User: The target is a DUF306 domain-containing protein: MHPILGTWDVSLKTPIGTLRATYVFDDVSGALTGTASTASETVALAALVCDGPRVTWRQSVTRPMRLNLDFDVVVDGATLTGHSRAGRLPRTAVTGTRRDQASGDTRC

The starting design is a 64-residue minibinder: SRKELIREGIKIVLAARGATDEEMMEALKEIKKIVPDSPELFGWFVFALYIAQKLPMTFEPDNQ

A model of the two together, with the target as the first chain:
């Protein structure tokens, strides 16, 4: 079971405030998948890669101008920590907590 | 002051909630007027505006 499986409440700290997001990671036929969601919307994460407890992924917006948001985090039990980067801005600190324990069957 | 500029920029970002692409561009123009000499701060407001309108995330401004 990969330690990132399950639902995570994630915060990104910036100089002007905090961004909050919910991520869901699941094992689908032995492959790790991830989504970002709200009550009314679910969007797949791109370029999801794990290397032991380290996980990276991307979210992108193309209009009105392109913005790529890259995440690079490390999972330790019920917490994850790391950074995200948007365009040429400095990295932001990322922290997260697991909402519920996942019942996943495959390690990454 | 920097705190006052941040407060004004945050108001523009929050007012643009639910914005179309055209309305987002107008919000960017207003933000540029507030922080004409700070590319970094402008960049953070652009980032927050995109997150608030385009990604499934919630922006919570600092109490300023």
């Amino acid at each position: 079971m990969h330690p990132i499986l399950g639902t995570w409440d994630v915060s990104l700290k910036t100089p002007i405030g905090t961004l909050r997001a919910t991520y869901v990671f699941d094992d689908v036929s032995g492959a790790l998948t991830g989504t970002a969601s709200t009550a009314s919307e679910t969007v797949a994460l791109a370029a999801l890669v794990c290397d032991g407890p380290r996980v990276t992924w991307r979210q992108s917006v193309t209009r009105p101008m392109r913005l790529n948001l890259d995440f690079d985090v490390v999972v330790d039990g019920a917490t994850l920590t790391g950074h995200s980067r948007a365009g040429r801005l400095p990295r932001t600190a990322v922290t997260g907590t697991r909402r519920d324990q996942a019942s996943g069957d495959t390690r990454c | 002051s920097r705190k006052e500029l941040i407060r004004e920029g945050i108001k523009i970002v929050l007012a643009a909630r639910g914005a179309t692409d055209e309305e987002m561009m107008e919000a960017l123009k207003e933000i540029k007027k507030i922080v004409p000499d700070s590319p970094e701060l402008f960049g953070w407001f652009v980032f927050a505006l995109y997150i608030a309108q385009k990604l499934p995330m919630t922006f919570e401004p600092d109490n300023q």

Where do they meet?

Advisor: The binder's helices cover a largely hydrophobic surface, including the target's Leu19, Leu67 and Leu69 and loops bearing Ile16, Met65 and Leu89. A short binder strand pairs with the target's backbone at Thr18 and Arg20. All structures and outcomes here are computed predictions, with nothing measured.

User: The first trial changes binder isoleucine 12 to valine, in helix 1, where it has no steady hold on the target. What happens?

Advisor: The prediction is essentially unchanged, so the starting design remains the incumbent, the best so far. Valine makes no lasting contact either.

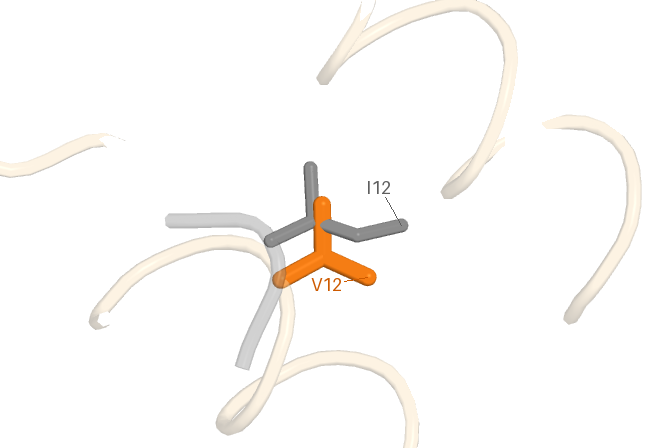
Isoleucine 12 to valine, with the old side chain gray and the new orange; target residues, blue in close-ups, are too distant to appear here. Only one of the repeated predictions is pictured each time, with dashes for its possible hydrogen bonds; the text goes by what most predictions agree on, which may be fewer bonds.

User: In helix 3, binder Tyr50 touches target Val61, Pro64, Met65 and Leu67, and hydrogen-bonds to Met65's backbone. What about tyrosine 50 to leucine?

Advisor: That brings a large predicted gain and becomes the incumbent. Leucine keeps only Pro64 and Leu67, but binder Met25 and Val46 now reach target Met65, and binder Asp21 rests against target Arg63. The smaller side chain probably lets the helices settle against this loop, outweighing the lost hydrogen bond.

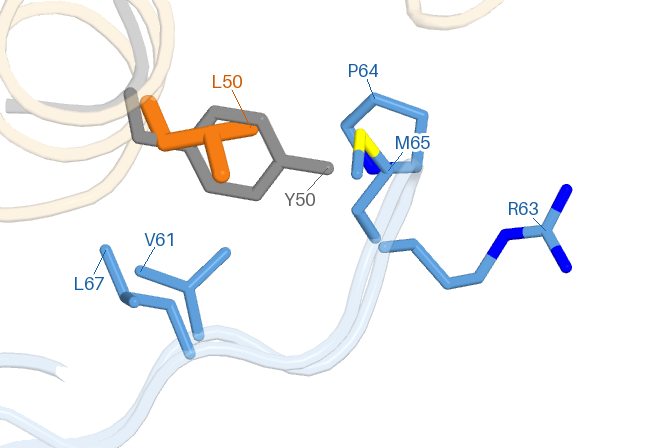
Tyrosine 50 to leucine, with target Val61, Arg63, Pro64, Met65 and Leu67.

User: How about glutamate 40 to glutamine with phenylalanine 59 to methionine? Glu40, in helix 3, grazes target Leu89 and Pro90; Phe59, on the strand, covers target Ile16, Gly17 and Leu19.

Advisor: The pair gives a predicted loss and is dropped. Gln40 stays peripheral and Met59 loses Ile16. Elsewhere, binder Ile10 reaches Ile16 and Leu50 reaches target Met65, while binder Phe47 leaves target Thr14. A flexible chain may cover the patch less well than a ring, though either mutation could be responsible.

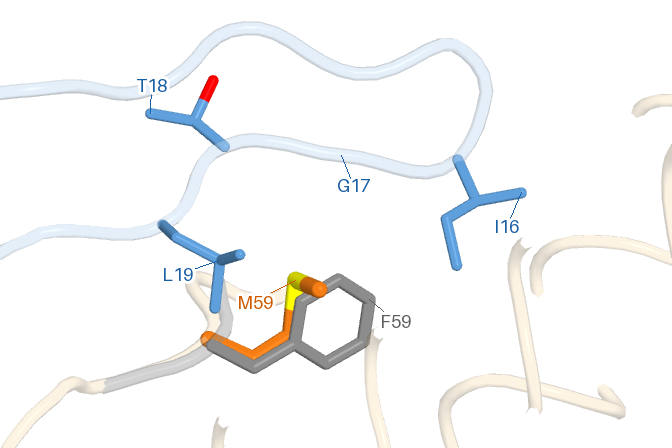
Phenylalanine 59 to methionine, with target Ile16, Gly17, Thr18 and Leu19.

User: And phenylalanine 59 to tyrosine, over those same three target residues?

Advisor: It ranks about level, so the incumbent stays. Tyrosine keeps all three contacts and adds a hydrogen bond to target Ile16's backbone, which may only repay the cost of taking its hydroxyl out of water.

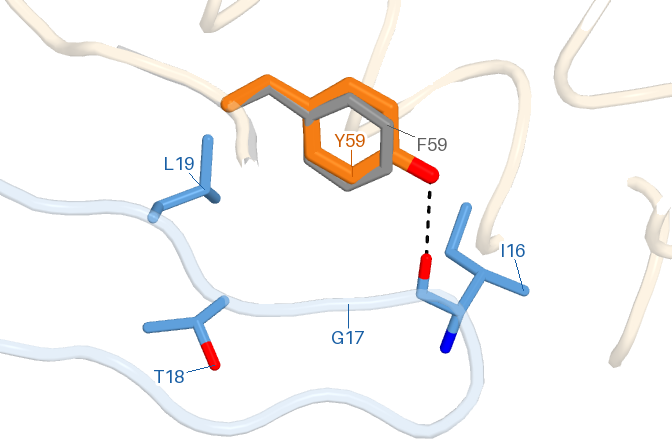
Phenylalanine 59 to tyrosine, beside target Ile16 through Leu19.

User: Next come alanine 52 to isoleucine and aspartate 62 to lysine. Ala52, in helix 3, has no stable target contact; Asp62, in the loop after the strand, skims target Thr14, Ile16, Gly17 and Thr18.

Advisor: Together they yield a predicted gain, and both carry forward. Ile52 still lacks a steady contact, while Lys62 lies against target Ile16 and forms a backbone-to-backbone hydrogen bond with it. Binder Phe47 loses target Thr14, and binder Ile51 loses target Leu69. Extended strand pairing is a plausible reason, but neither mutation is tested alone.

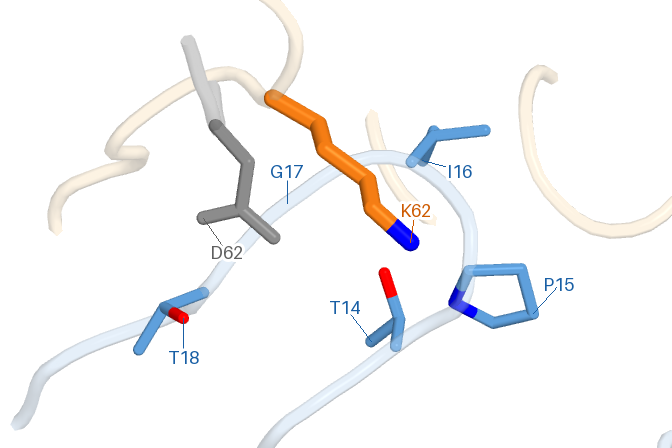
Aspartate 62 to lysine, with target Thr14 through Thr18.

User: What does lysine 11 to arginine do, at a helix 1 position with no regular target partner?

Advisor: There is no appreciable predicted change, and Lys11 stays. Arginine keeps the positive charge and likewise finds no partner.

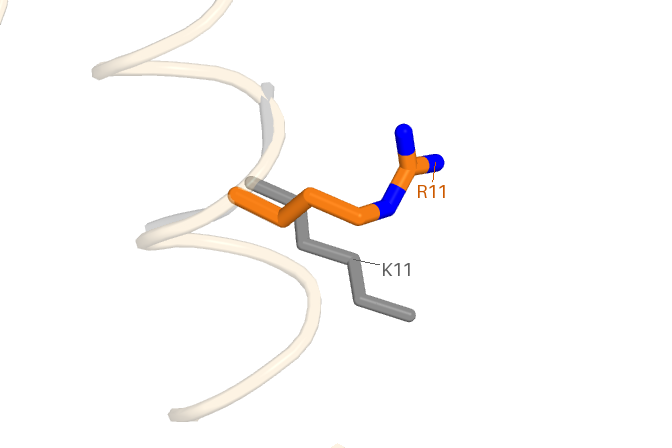
Lysine 11 to arginine, with no target residue near enough to draw.

User: On the binder strand, Met57 touches target Leu19, Ala21 and Phe71, and Phe59 still covers Ile16, Gly17 and Leu19. What of methionine 57 to phenylalanine plus phenylalanine 59 to asparagine?

Advisor: The predicted loss is large, and neither is kept. Phe57 meets target Leu12, Leu19, Arg20, Ala21 and Leu69, and binder Ile52 reaches Leu19. However, Asn59 retains only Leu19, and binder Lys62 loses both its contact and its hydrogen bond with Ile16. A small polar residue probably suits this hydrophobic patch poorly, although the rigid ring at 57 could also displace the strand.

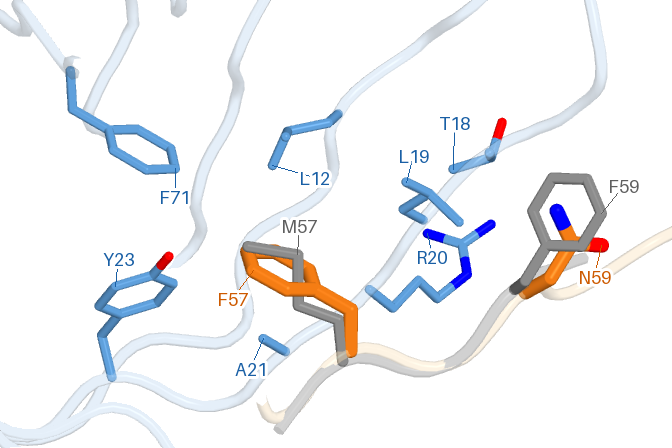
Methionine 57 to phenylalanine and phenylalanine 59 to asparagine, with target residues including Leu12, Leu19, Ala21 and Phe71.

User: Binder Lys62 leans on target Ile16 and pairs with its backbone. How does lysine 62 to arginine fare?

Advisor: It is a predicted tie, leaving the incumbent in place. Arginine keeps both interactions and adds a hydrogen bond to target Pro15's backbone. The main-chain pairing, available to either residue, may matter more.

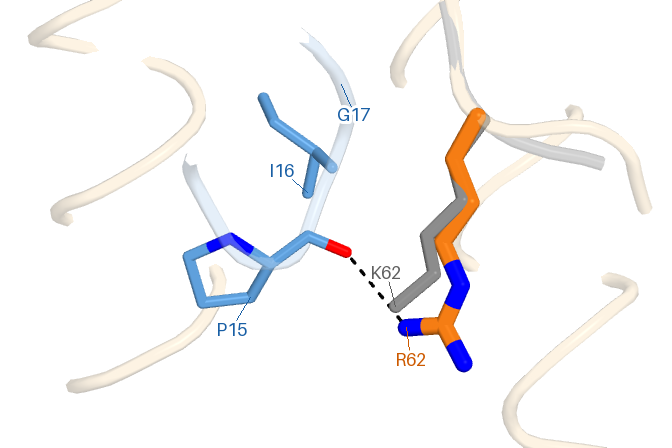
Lysine 62 to arginine, with target Pro15, Ile16 and Gly17.

User: In helix 2, binder Leu28 just brushes target Met65. What follows from leucine 28 to tyrosine?

Advisor: Neither gain nor loss is predicted, so it is set aside. Tyrosine sits more fully against Met65, and binder Phe47 picks up target Leu67, but the extra contact brings no evident benefit.

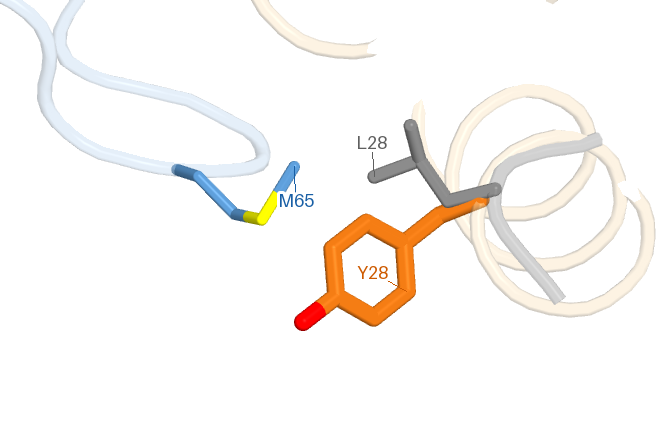
Leucine 28 to tyrosine, beside target Met65.

User: Consider phenylalanine 45 to arginine with threonine 58 to glutamine. Phe45, in helix 3, rests on target Ile16; Thr58, on the strand, pairs with target Arg20's backbone.

Advisor: This trial shows a large predicted loss, and the incumbent stands. Gln58 preserves the backbone bond, but Arg45 hardly reaches Ile16, and binder Ile6 loses it too. A new salt bridge from binder Arg17 to target Glu41 does not make up the difference. Replacing Ile16's hydrophobic cover with a charge is the likelier cause, though the mutations are not separated.

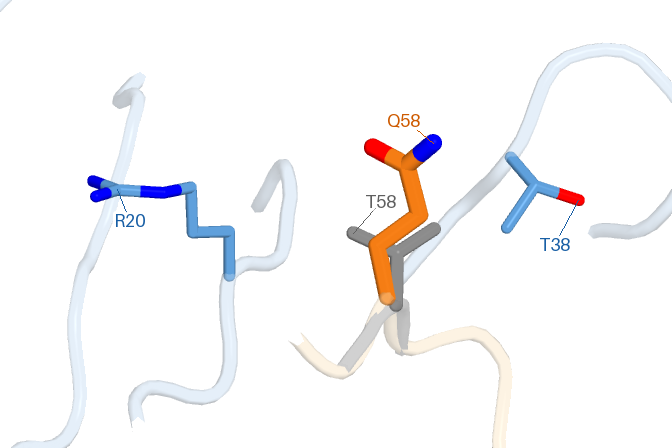
Threonine 58 to glutamine, with target Arg20 and Thr38.

User: Binder Ile51, in helix 3, contacts target Leu19 and Leu67. What about isoleucine 51 to alanine?

Advisor: A predicted gain makes this the incumbent. Alanine keeps only Leu19, but binder Phe47 now reaches target Leu12 and Leu67, and binder Leu55 forms a backbone hydrogen bond to target Gln59. Binder Pro56 leaves target Ala36, Ser37 and Val43. Removing bulk seems to let the neighbouring residues seat better.

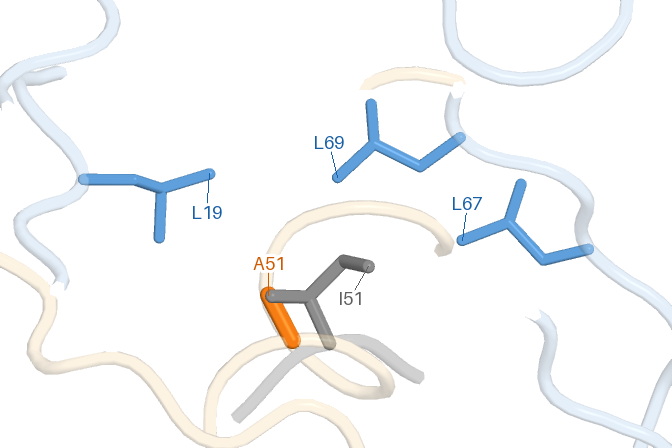
Isoleucine 51 to alanine, with target Leu19, Leu67 and Leu69.

User: On this incumbent, Phe59 still lies over target Ile16, Gly17 and Leu19. How does phenylalanine 59 to tyrosine do here?

Advisor: Again the prediction holds steady, and phenylalanine stays. Tyrosine makes the same contacts plus the hydrogen bond to Ile16's backbone, suggesting that the shared ring is what counts.

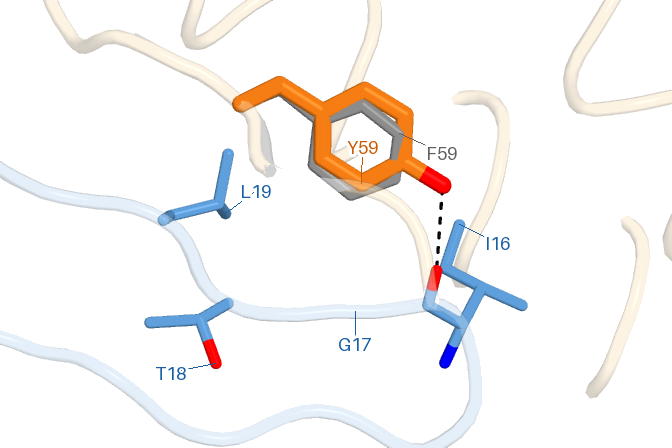
Phenylalanine 59 to tyrosine, with target Ile16, Gly17, Thr18 and Leu19.

User: Take isoleucine 10 to serine with leucine 28 to isoleucine. Ile10, in helix 1, lightly touches target Ile16, and Leu28 by now rests against target Met65.

Advisor: The result is a predicted gain, and both join the incumbent. Ser10 still only grazes Ile16, and Ile28 stays on Met65. Binder Glu40 loses target Pro90, and binder Phe47 loses target Leu12. These contacts do not explain the gain, and neither mutation can be credited alone.

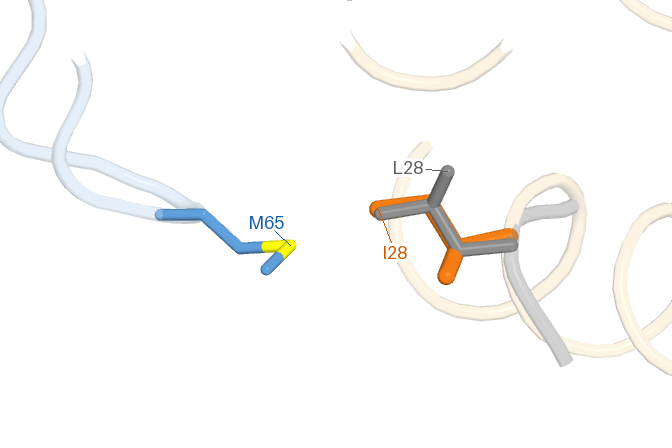
Leucine 28 to isoleucine, beside target Met65.

User: What about phenylalanine 45 to tyrosine and leucine 55 to methionine? Phe45 sits on target Ile16; Leu55, in the loop before the strand, touches target Gln59 and Val61, with a backbone hydrogen bond to Gln59.

Advisor: They produce a predicted loss and are not retained. Both positions keep their contacts, and Met55 adds target Leu69. Binder Pro56 reaches target Ala36 and binder Lys62 bonds to target Pro15's backbone, yet binder Ile6 comes off Ile16. That also happens in the Arg45 variant, hinting that polarity at 45 disturbs this cluster, though Met55 may contribute.

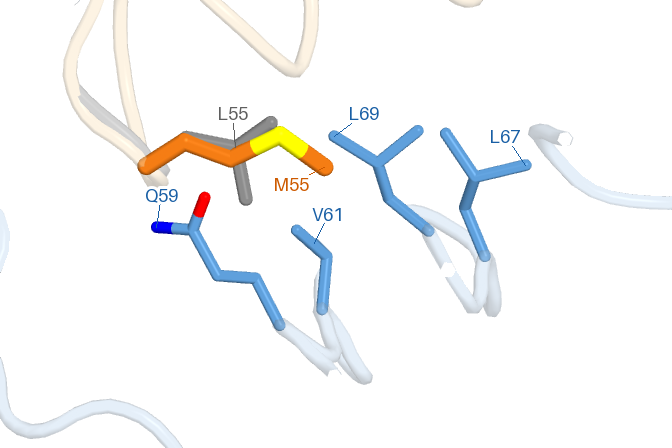
Leucine 55 to methionine, with target Gln59, Val61, Leu67 and Leu69.

User: In helix 3, Trp44 spans target Thr14, Pro15, Ile16, Leu89, Pro90 and Thr92, while Lys54 touches target Val61 and hydrogen-bonds to Arg63's backbone. What comes of tryptophan 44 to phenylalanine with lysine 54 to asparagine?

Advisor: Predicted binding is about the same, so the incumbent holds. Phe44 reaches the same residues, and Asn54 keeps Val61 without the hydrogen bond. Binder Phe47 trades target Leu89 for Leu12, binder Leu50 gains target Met65, and binder Leu55 no longer rests on target Gln59. The smaller ring appears sufficient and the lost bond dispensable, unless opposing effects cancel.

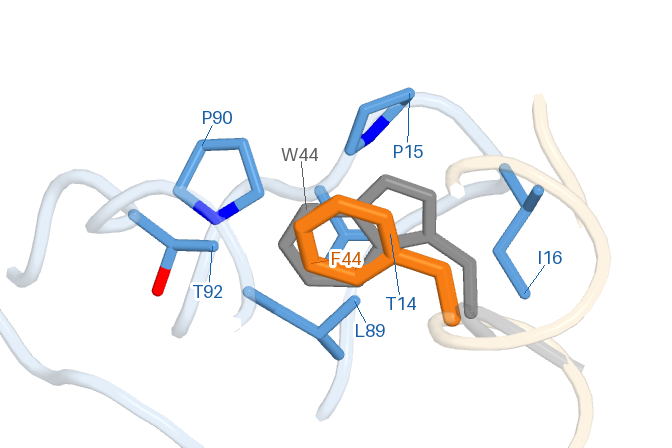
Tryptophan 44 to phenylalanine, with target Thr14, Pro15, Ile16, Leu89, Pro90 and Thr92.

User: Binder Lys62 still has its contact and backbone bond with target Ile16. What does lysine 62 to arginine do in this setting?

Advisor: The prediction barely moves, and lysine remains. Arginine reproduces both interactions, so the two long, positive side chains look interchangeable.

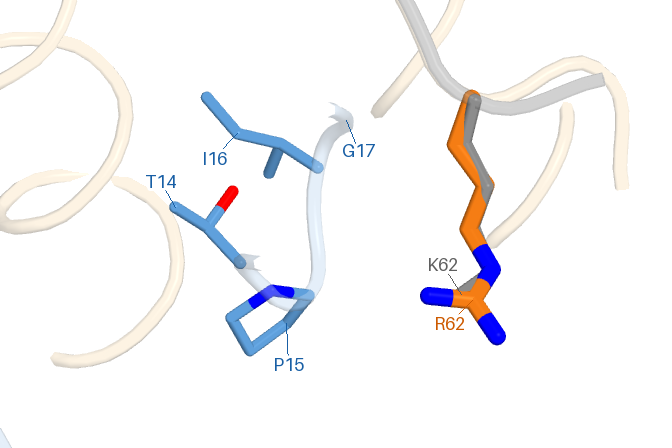
Lysine 62 to arginine, with target Thr14 through Gly17.

User: And leucine 41 to glutamine, in helix 3, where leucine makes only glancing contact with target Ile16?

Advisor: It comes out even in the prediction and is not carried forward. Glutamine is equally marginal, while binder Glu40 regains target Pro90. This edge position apparently tolerates a polar residue.

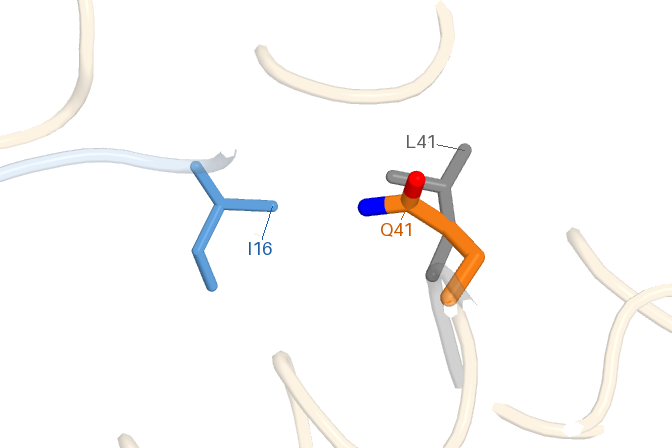
Leucine 41 to glutamine, near target Ile16.

User: What about tryptophan 44 to phenylalanine alone, where Trp44 bridges target Thr14 through Ile16 and Leu89, Pro90 and Thr92?

Advisor: No real gain or loss is predicted, so tryptophan stays. Phenylalanine keeps those partners, binder Phe47 gains target Leu12, and binder Leu55 stops leaning on target Gln59. A single aromatic ring seems enough here.

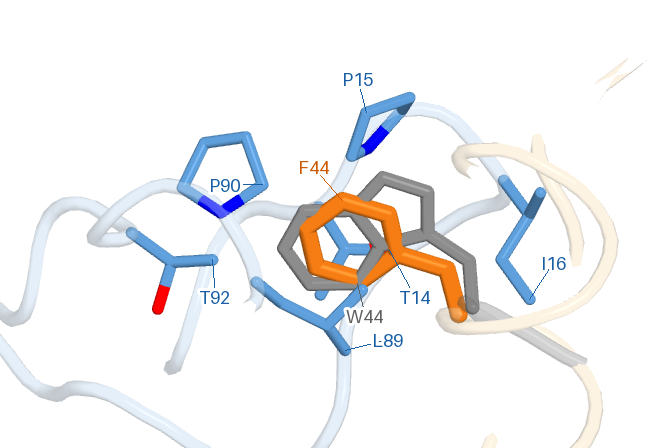
Tryptophan 44 to phenylalanine, with target Thr14 through Ile16, Leu89, Pro90 and Thr92.

User: Which design ranks highest overall?

Advisor: The best design is: SRKELIREGSKIVLAARGATDEEMMEAIKEIKKIVPDSPELFGWFVFALLAIQKLPMTFEPKNQ

It carries isoleucine 10 to serine, leucine 28 to isoleucine, tyrosine 50 to leucine, isoleucine 51 to alanine, alanine 52 to isoleucine and aspartate 62 to lysine. It shows a large predicted gain over the start, with a confidently modelled interface.

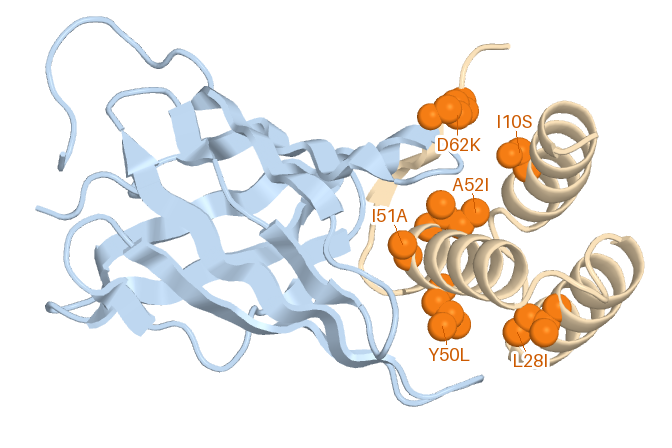
The whole final complex, target pale blue and binder pale orange, with side chains that differ from the start as orange spheres.

User: What does this target want from a binder?

Advisor: The predictions favor hydrophobic cover around target Ile16 and Leu19. On the binder, that means phenylalanine at 45 supported by Ile6, phenylalanine or tyrosine at 59, and tryptophan or phenylalanine at 44. Binder Phe47 also lies across the target's leucines, though it is never varied.

They favor modest size further along helix 3: leucine over tyrosine at 50 and alanine over isoleucine at 51, with nonpolar helix 2 residues against target Pro64 and Met65. The favored design also pairs the backbone of binder 58, 60 and 62 with target Arg20, Thr18 and Ile16, with lysine or arginine serving equally at 62 and binder Glu60 forming a salt bridge to Arg20.

They argue against losing the ring at binder 59 or adding polarity at 45, although both warnings rest on paired mutations. Extra side-chain hydrogen bonds bring no predicted gain by themselves, so the predictions favor well-fitted nonpolar side chains and intact backbone pairing over simply adding contacts.